# Fitting a minibinder to a Thermanaerovibrio RNA-binding protein

This site posed a mixed chemical problem. Tryptophan rings needed nonpolar cover, yet they lay among positively charged side chains and glycine-rich loops whose backbone needed polar partners. The target was an RNA-binding protein from Thermanaerovibrio, possibly a single domain of it, and the binder had 81 residues.

Target sequence: MGGLGEDVFVPGRLVWVKRGACAGRWCVVLGRDLDGRVLVADGDCRSVLRPKRKNPKHLQPSSVVIEEVARLVSGGGSLNDGRIVSLISTRVGTLGV

Starting binder: QLDLSRLSRAERRRILELRMDQEMRELWLEYMAARRAGKADRKAYKARMRRLMRRMKKLAKEMGLDDFIDFDEEEDEEDDQ

In silico complex, binder last:
Amino acid sequence: MGGLGEDVFVPGRLVWVKRGACAGRWCVVLGRDLDGRVLVADGDCRSVLRPKRKNPKHLQPSSVVIEEVARLVSGGGSLNDGRIVSLISTRVGTLGV
Amino acid sequence: QLDLSRLSRAERRRILELRMDQEMRELWLEYMAARRAGKADRKAYKARMRRLMRRMKKLAKEMGLDDFIDFDEEEDEEDDQ
Repeated sequence: MGGLGEDVFVPGRLVWVKRGACAGRWCVVLGRDLDGRVLVADGDCRSVLRPKRKNPKHLQPSSVVIEEVARLVSGGGSLNDGRIVSLISTRVGTLGV
Repeated sequence: QLDLSRLSRAERRRILELRMDQEMRELWLEYMAARRAGKADRKAYKARMRRLMRRMKKLAKEMGLDDFIDFDEEEDEEDDQ
């Protein structure tokens, strides 16, 4: 959109699932695959080690990027389901506040 | 109150994003509270989600932001397994 066309679905982006059996759940973006599908996990129903591949149309991005997740993805740090659950829960509770 | 004729497209999009964040948060927190109480109604939650999506799509269209809700009725192919 701006200069390089910002991609909303960057690692750490907090997203709400709009379609499917897990509709209504919050996830964090872990990246994109080569097809342009968005890789997401919530650490609960879908482990960070086995993320869901979602059509971007089925995700509603929030205004929040969880920086710890962005750093872990880019820096090769430890991916921990329990920590992801906690981070998502904390940040959802403060959306639009 | 906001004068939409005065706002840029980017400003209107940001307002819509924040409104969407708030709506999604409120719906989710209400559902999670009901789940803790053992009274959650998953069907009602999904119905409220759909109504929220329709309202926001209509609002986005009225704000000249048809692309804000890029959503069709196709089901997730599988990925919810």

All structures and outcomes were computed, with designs judged at their predicted interfaces, and nothing was measured. Each variant was made from, and compared with, the best design so far, called the template.

## The first helix

The first variant put methionine in place of the binder's Leu27, which had no steady contact with the target. With this replacement applied, binding was predicted to weaken. The variant had no reliable docked position, and the contacts did not explain why.

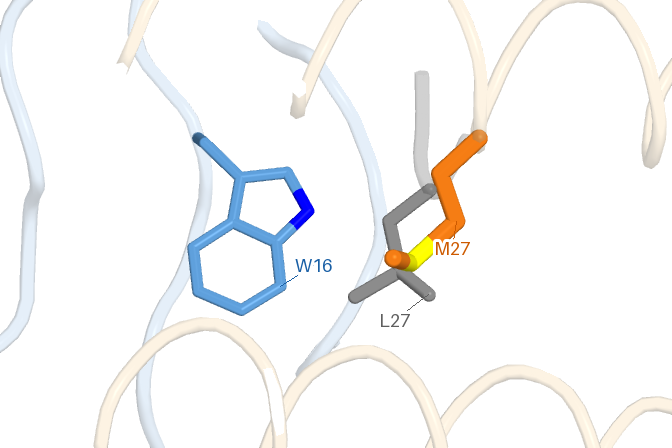
Methionine (orange) in place of the binder's Leu27 (gray), with the target's Trp16 (blue). Throughout, dashed lines are the polar contacts of just the one model drawn; only those that persist from model to model count as bonds in the text.

Next came tryptophan in place of the binder's Arg25, which hydrogen-bonded to the backbone of target Gly93 and lay against Gly93, Leu95 and Val97. Relative to the template, this variant was predicted to bind worse. Its placement was uncertain; a rigid ring presumably could not copy arginine's flexible reach.

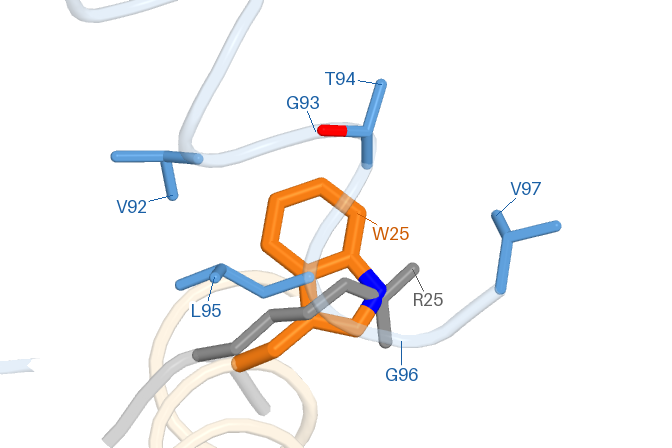
Tryptophan in place of binder Arg25, with target residues Val92 through Val97.

Isoleucine in place of that same Arg25 was paired with aspartate in place of binder Glu74, which grazed target Arg19. Carrying both, the binder was modelled as weaker than the template, and it docked with little certainty. Isoleucine cannot donate a side-chain hydrogen bond, although either replacement could have been responsible.

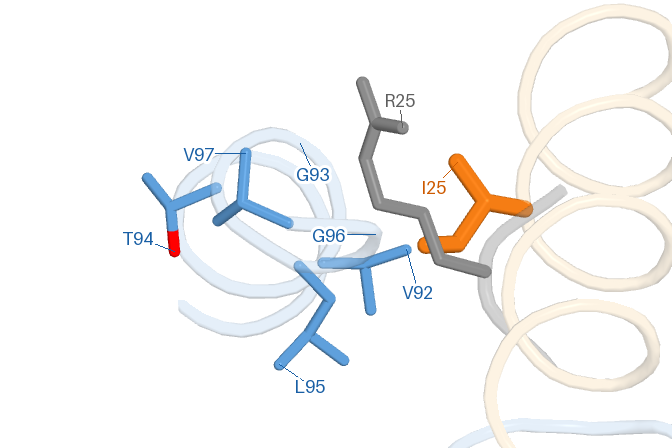
Isoleucine in place of binder Arg25, with target residues Val92 through Val97.

Phenylalanine went in place of the binder's Met20, which rested on target Gln60. As a result, predicted affinity fell. No dependable arrangement emerged, perhaps because the ring could not bend around the surface as methionine could.

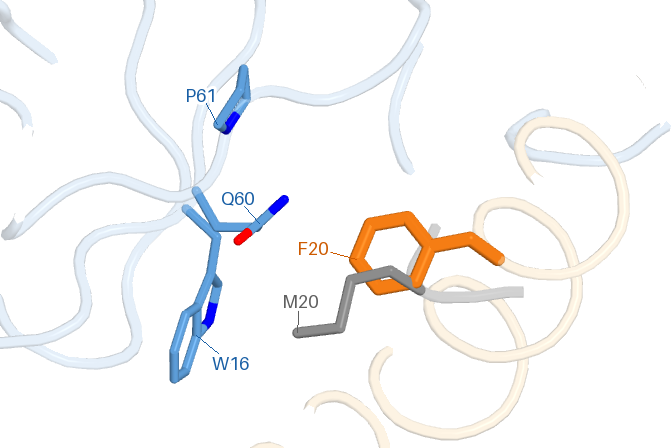
Phenylalanine in place of binder Met20, with target Trp16, Gln60 and Pro61.

Glutamine was then put in place of binder Arg25, the partner of the target's Gly93 backbone. The variant ranked below the template in predicted binding, and its position was unresolved. Variants with aromatic, aliphatic and neutral polar substitutes had all fared worse, suggesting a need for arginine's combination of length and a charged, hydrogen-bonding tip.

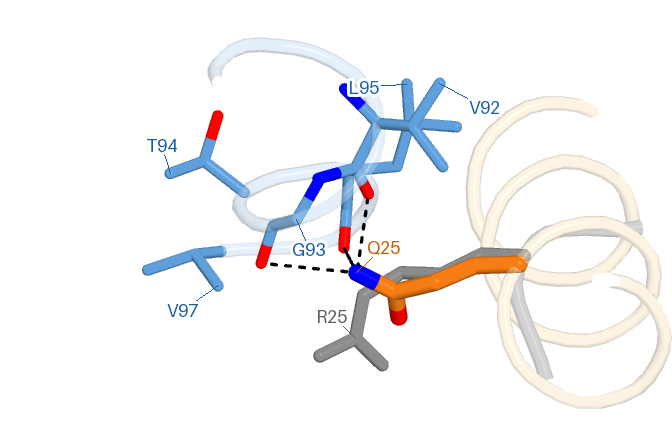
Glutamine in place of binder Arg25, with target Val92 through Leu95 and Val97.

## Around the target's strands and neighboring loops

Proline went in place of Phe71, a binder loop residue lying against target Lys18. With this replacement, binding was expected to weaken. The complex could not be modelled with confidence. Proline both removed an aromatic ring and restricted the backbone, and either might have mattered.

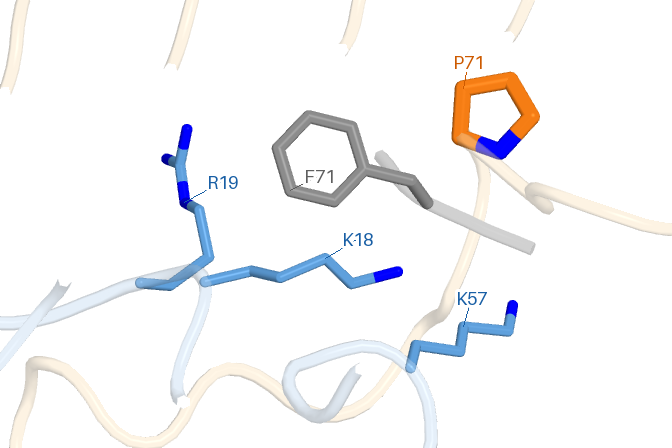
Proline in place of binder Phe71, with the variant laid onto the earlier pose beside target Lys18, Arg19 and Lys57.

On the binder's second helix, leucine was put in place of Met49, which touched target Trp16. Relative to the template, the variant was predicted to bind worse, and it found no convincing fit. Both residues are nonpolar, so leucine's particular shape may have been at fault.

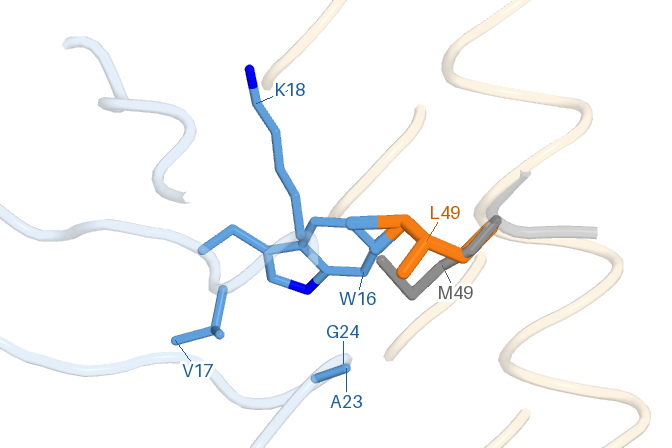
Leucine in place of binder Met49, with target Trp16, Val17, Lys18, Ala23 and Gly24.

Serine went in place of the binder's Asp21, which hydrogen-bonded to both backbone and side chain of target Ser63 and touched Leu95. Carrying serine, the binder was expected to be weaker. Its docking was doubtful, plausibly because one short hydroxyl could not do the work of two carboxylate oxygens.

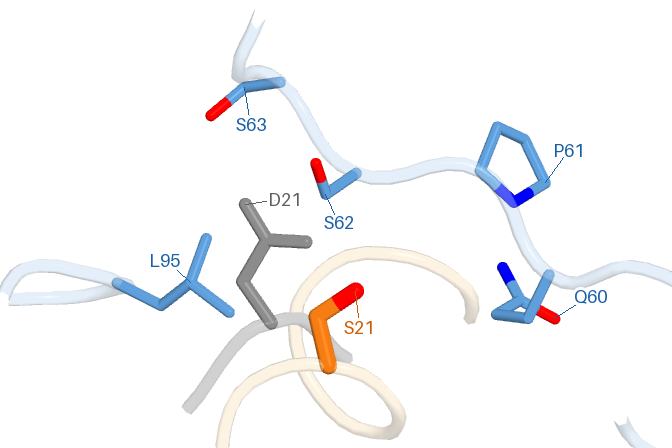
Serine in place of binder Asp21, with target Gln60 through Ser63 and Leu95.

Tyrosine was put in place of the binder's Trp28, which sat against target Trp26 and Val92. As a result, predicted affinity rose greatly, and this variant became the template. Tyr28 kept both partners. Elsewhere, the backbone of binder Asp72 gained a hydrogen bond to target Arg19, and binder Arg35 no longer lay close to the like charge of target Arg25. The smaller ring may have let the whole binder settle more comfortably.

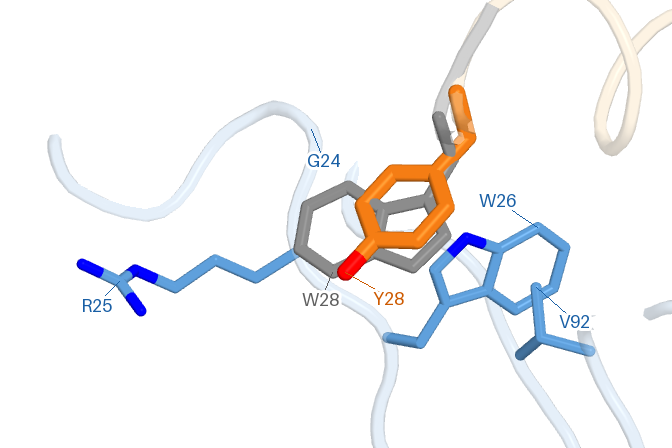
Tyrosine in place of binder Trp28, with target Gly24, Arg25, Trp26 and Val92.

The next variant had serine in place of binder Gln22 and valine in place of Leu27; in the new template these touched target Gly96 and Trp16, respectively. Its computed binding ranked below the template's. Ser22 only brushed target Leu95 and Gly96, while Val27 had no steady partner. Binder Met24 also lost target Trp16 and Gln60, though some contacts formed elsewhere. The shorter side chains probably reached the surface less well, but their effects could not be separated.

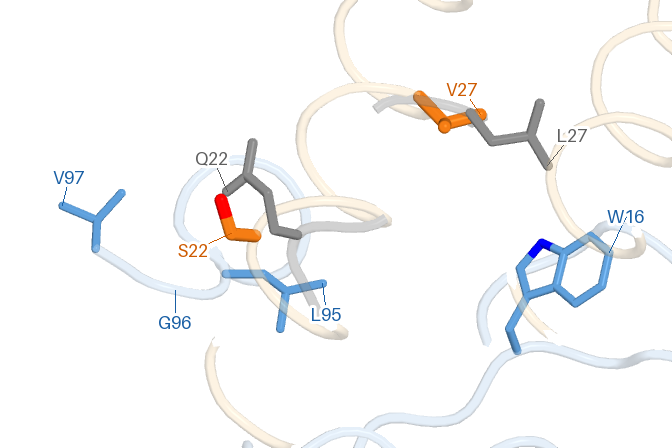
Serine and valine in place of binder Gln22 and Leu27, with target Trp16, Leu95, Gly96 and Val97.

Tyrosine went in place of binder Phe71, which by then only skimmed target Lys18 and Arg19. With this replacement applied, binding was predicted to strengthen, and the variant became the template. Tyr71 made no steady contact, so the contacts left the gain unexplained. Unlike proline, tyrosine kept the ring, and its hydroxyl may have suited an exposed position.

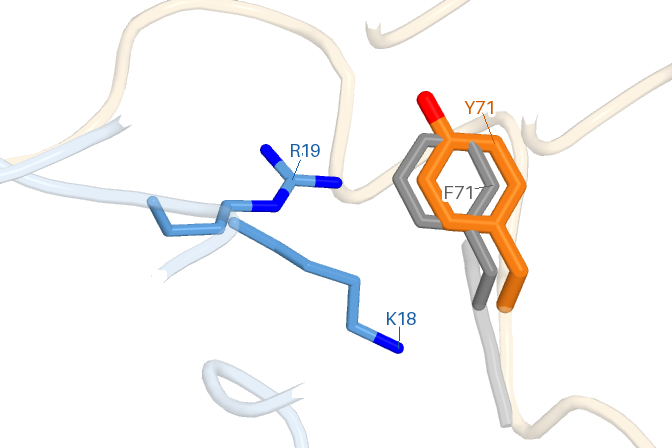
Tyrosine in place of binder Phe71, with target Lys18 and Arg19.

Glutamine in place of binder Glu17 came together with valine in place of Met49. Glu17 had no regular partner, whereas Met49 now touched target Trp16, Lys18, Ala23 and Gly24. Relative to the template, this variant was predicted to bind better, and both replacements were carried forward.

Gln17 hydrogen-bonded to the backbone of target Pro61 and rested on Ser63; its amide can donate to a carbonyl, which charged glutamate cannot. Val49 kept only Trp16 and Lys18. Binder Met53 gained target Gln60 and Tyr71 gained Lys18, while Tyr45 lost a hydrogen bond to Trp16. Compact valine may have fitted where leucine had not, or Gln17 may have supplied the benefit; neither was tested alone.

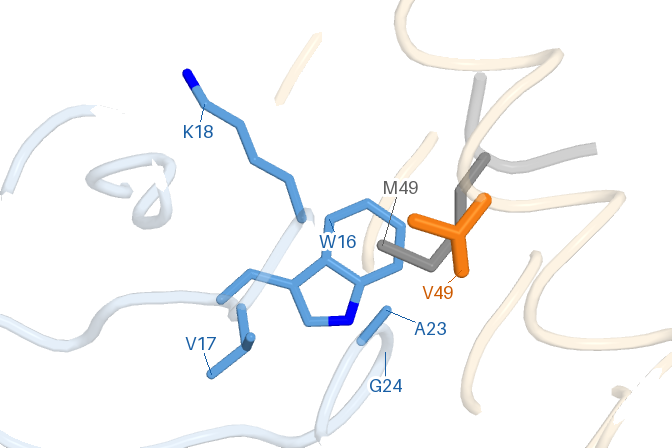
Valine in place of binder Met49, with target Trp16, Val17, Lys18, Ala23 and Gly24.

Glutamate was put in place of binder Asp21, still bonded to target Ser63 and touching Leu95. Carrying it, the binder was modelled as weaker than the template. Glu21 kept those contacts and added Ser62, but binder Gln17 lost target Ser63 and Gln22 lost Gly96, despite gains around binder Arg25 and Tyr28. The extra methylene may have shifted the helix. Together with the serine variant, this suggested that both the carboxylate and its reach mattered.

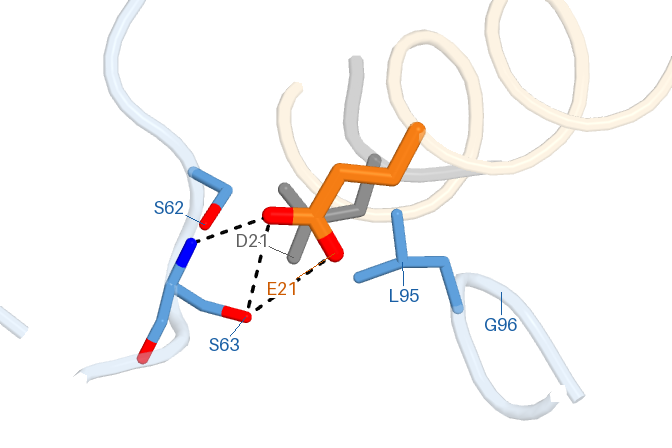
Glutamate in place of binder Asp21, with target Ser62, Ser63, Leu95 and Gly96.

## The binder's acidic tail

Glutamate in place of binder Asp70 was combined with proline in place of Glu73. Asp70 hydrogen-bonded through its backbone to target Lys18 and touched Lys57, while Glu73 grazed Arg19. As a result of the pair, predicted affinity fell sharply. Those contacts all survived, and binder Asp80 even gained target Lys54, so they did not explain the loss. Proline may have constrained the tail unfavorably, but its effect was not isolated.

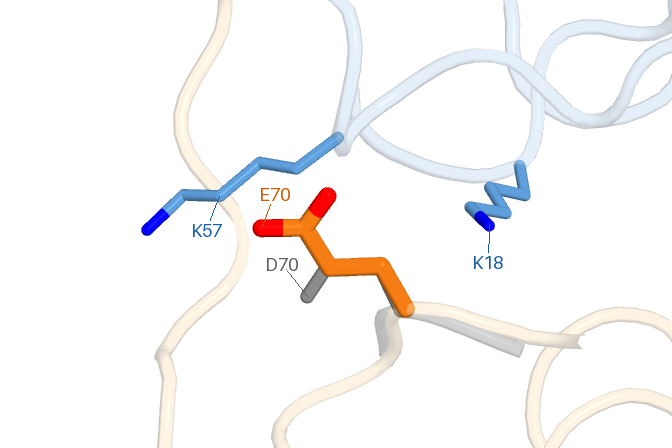
Glutamate in place of binder Asp70, with target Lys18 and Lys57.

Another variant had glutamate in place of binder Asp76, which brushed target Arg19, and aspartate in place of Glu77, which had no steady partner. In predicted binding it ranked alongside the template, which was retained. The new residues were just as loosely engaged, although binder Val49 picked up target Ala23. With charge preserved, length apparently mattered little here.

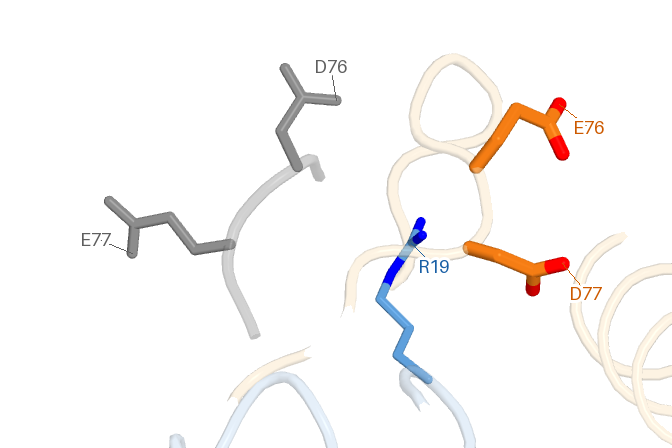
Glutamate and aspartate in place of binder Asp76 and Glu77, with the old binder laid onto the new pose beside target Arg19.

Glutamate went in place of binder Asp79, which made no lasting contact. With this replacement, binding was expected to stay about the same, and the template stood. Glu79 just reached target His58, and binder Asp80 gained contacts with target Lys54 and Asn55. Such peripheral contacts were perhaps too mobile to contribute much.

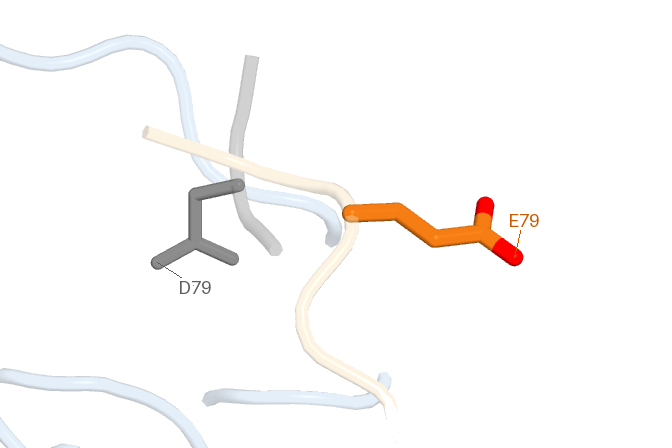
Glutamate in place of binder Asp79, with the old binder laid onto the new pose and no target residue close enough to draw.

## What the target wanted

The best design carried Gln17, Tyr28, Val49 and Tyr71. It was predicted to bind far better than the starting binder, with a confidently modelled interface.

Final binder: QLDLSRLSRAERRRILQLRMDQEMRELYLEYMAARRAGKADRKAYKARVRRLMRRMKKLAKEMGLDDFIDYDEEEDEEDDQ

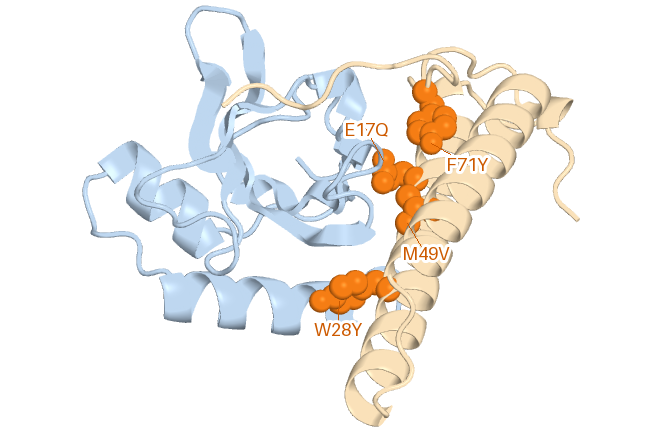
The final complex, with the target pale blue, the binder pale orange and the side chains that differ from the start as orange spheres.

The predictions favored nonpolar cover for the target's tryptophans. Binder Tyr28, the source of the largest gain, lay on Trp26 and Val92, while Leu27, Val49, Leu52 and Met53 gathered around Trp16. Binder Met24 touched both rings, and flexible Met20 rested on target Gln60.

Around that patch, they favored polar side chains of the proper reach: binder Asp21 for target Ser63, Arg25 for the Gly93 backbone and, less certainly, Gln17 and Gln22 for the backbones of Pro61 and Gly96. Binder Arg42 and Tyr45 bonded to the backbone of the target's Ala21–Gly24 stretch, though neither was varied. In the tail, Asp70 and aromatic Tyr71 met target Lys18, and Glu75 formed a salt bridge with Arg19.

The predictions argued against replacing binder Asp21 or Arg25, and against phenylalanine at 20, methionine at 27, leucine at 49 and proline at 71. They also disfavored shortening 22 and 27 together, or pairing Glu70 with Pro73. Exchanging one acid for another near the tail's tip offered no predicted advantage.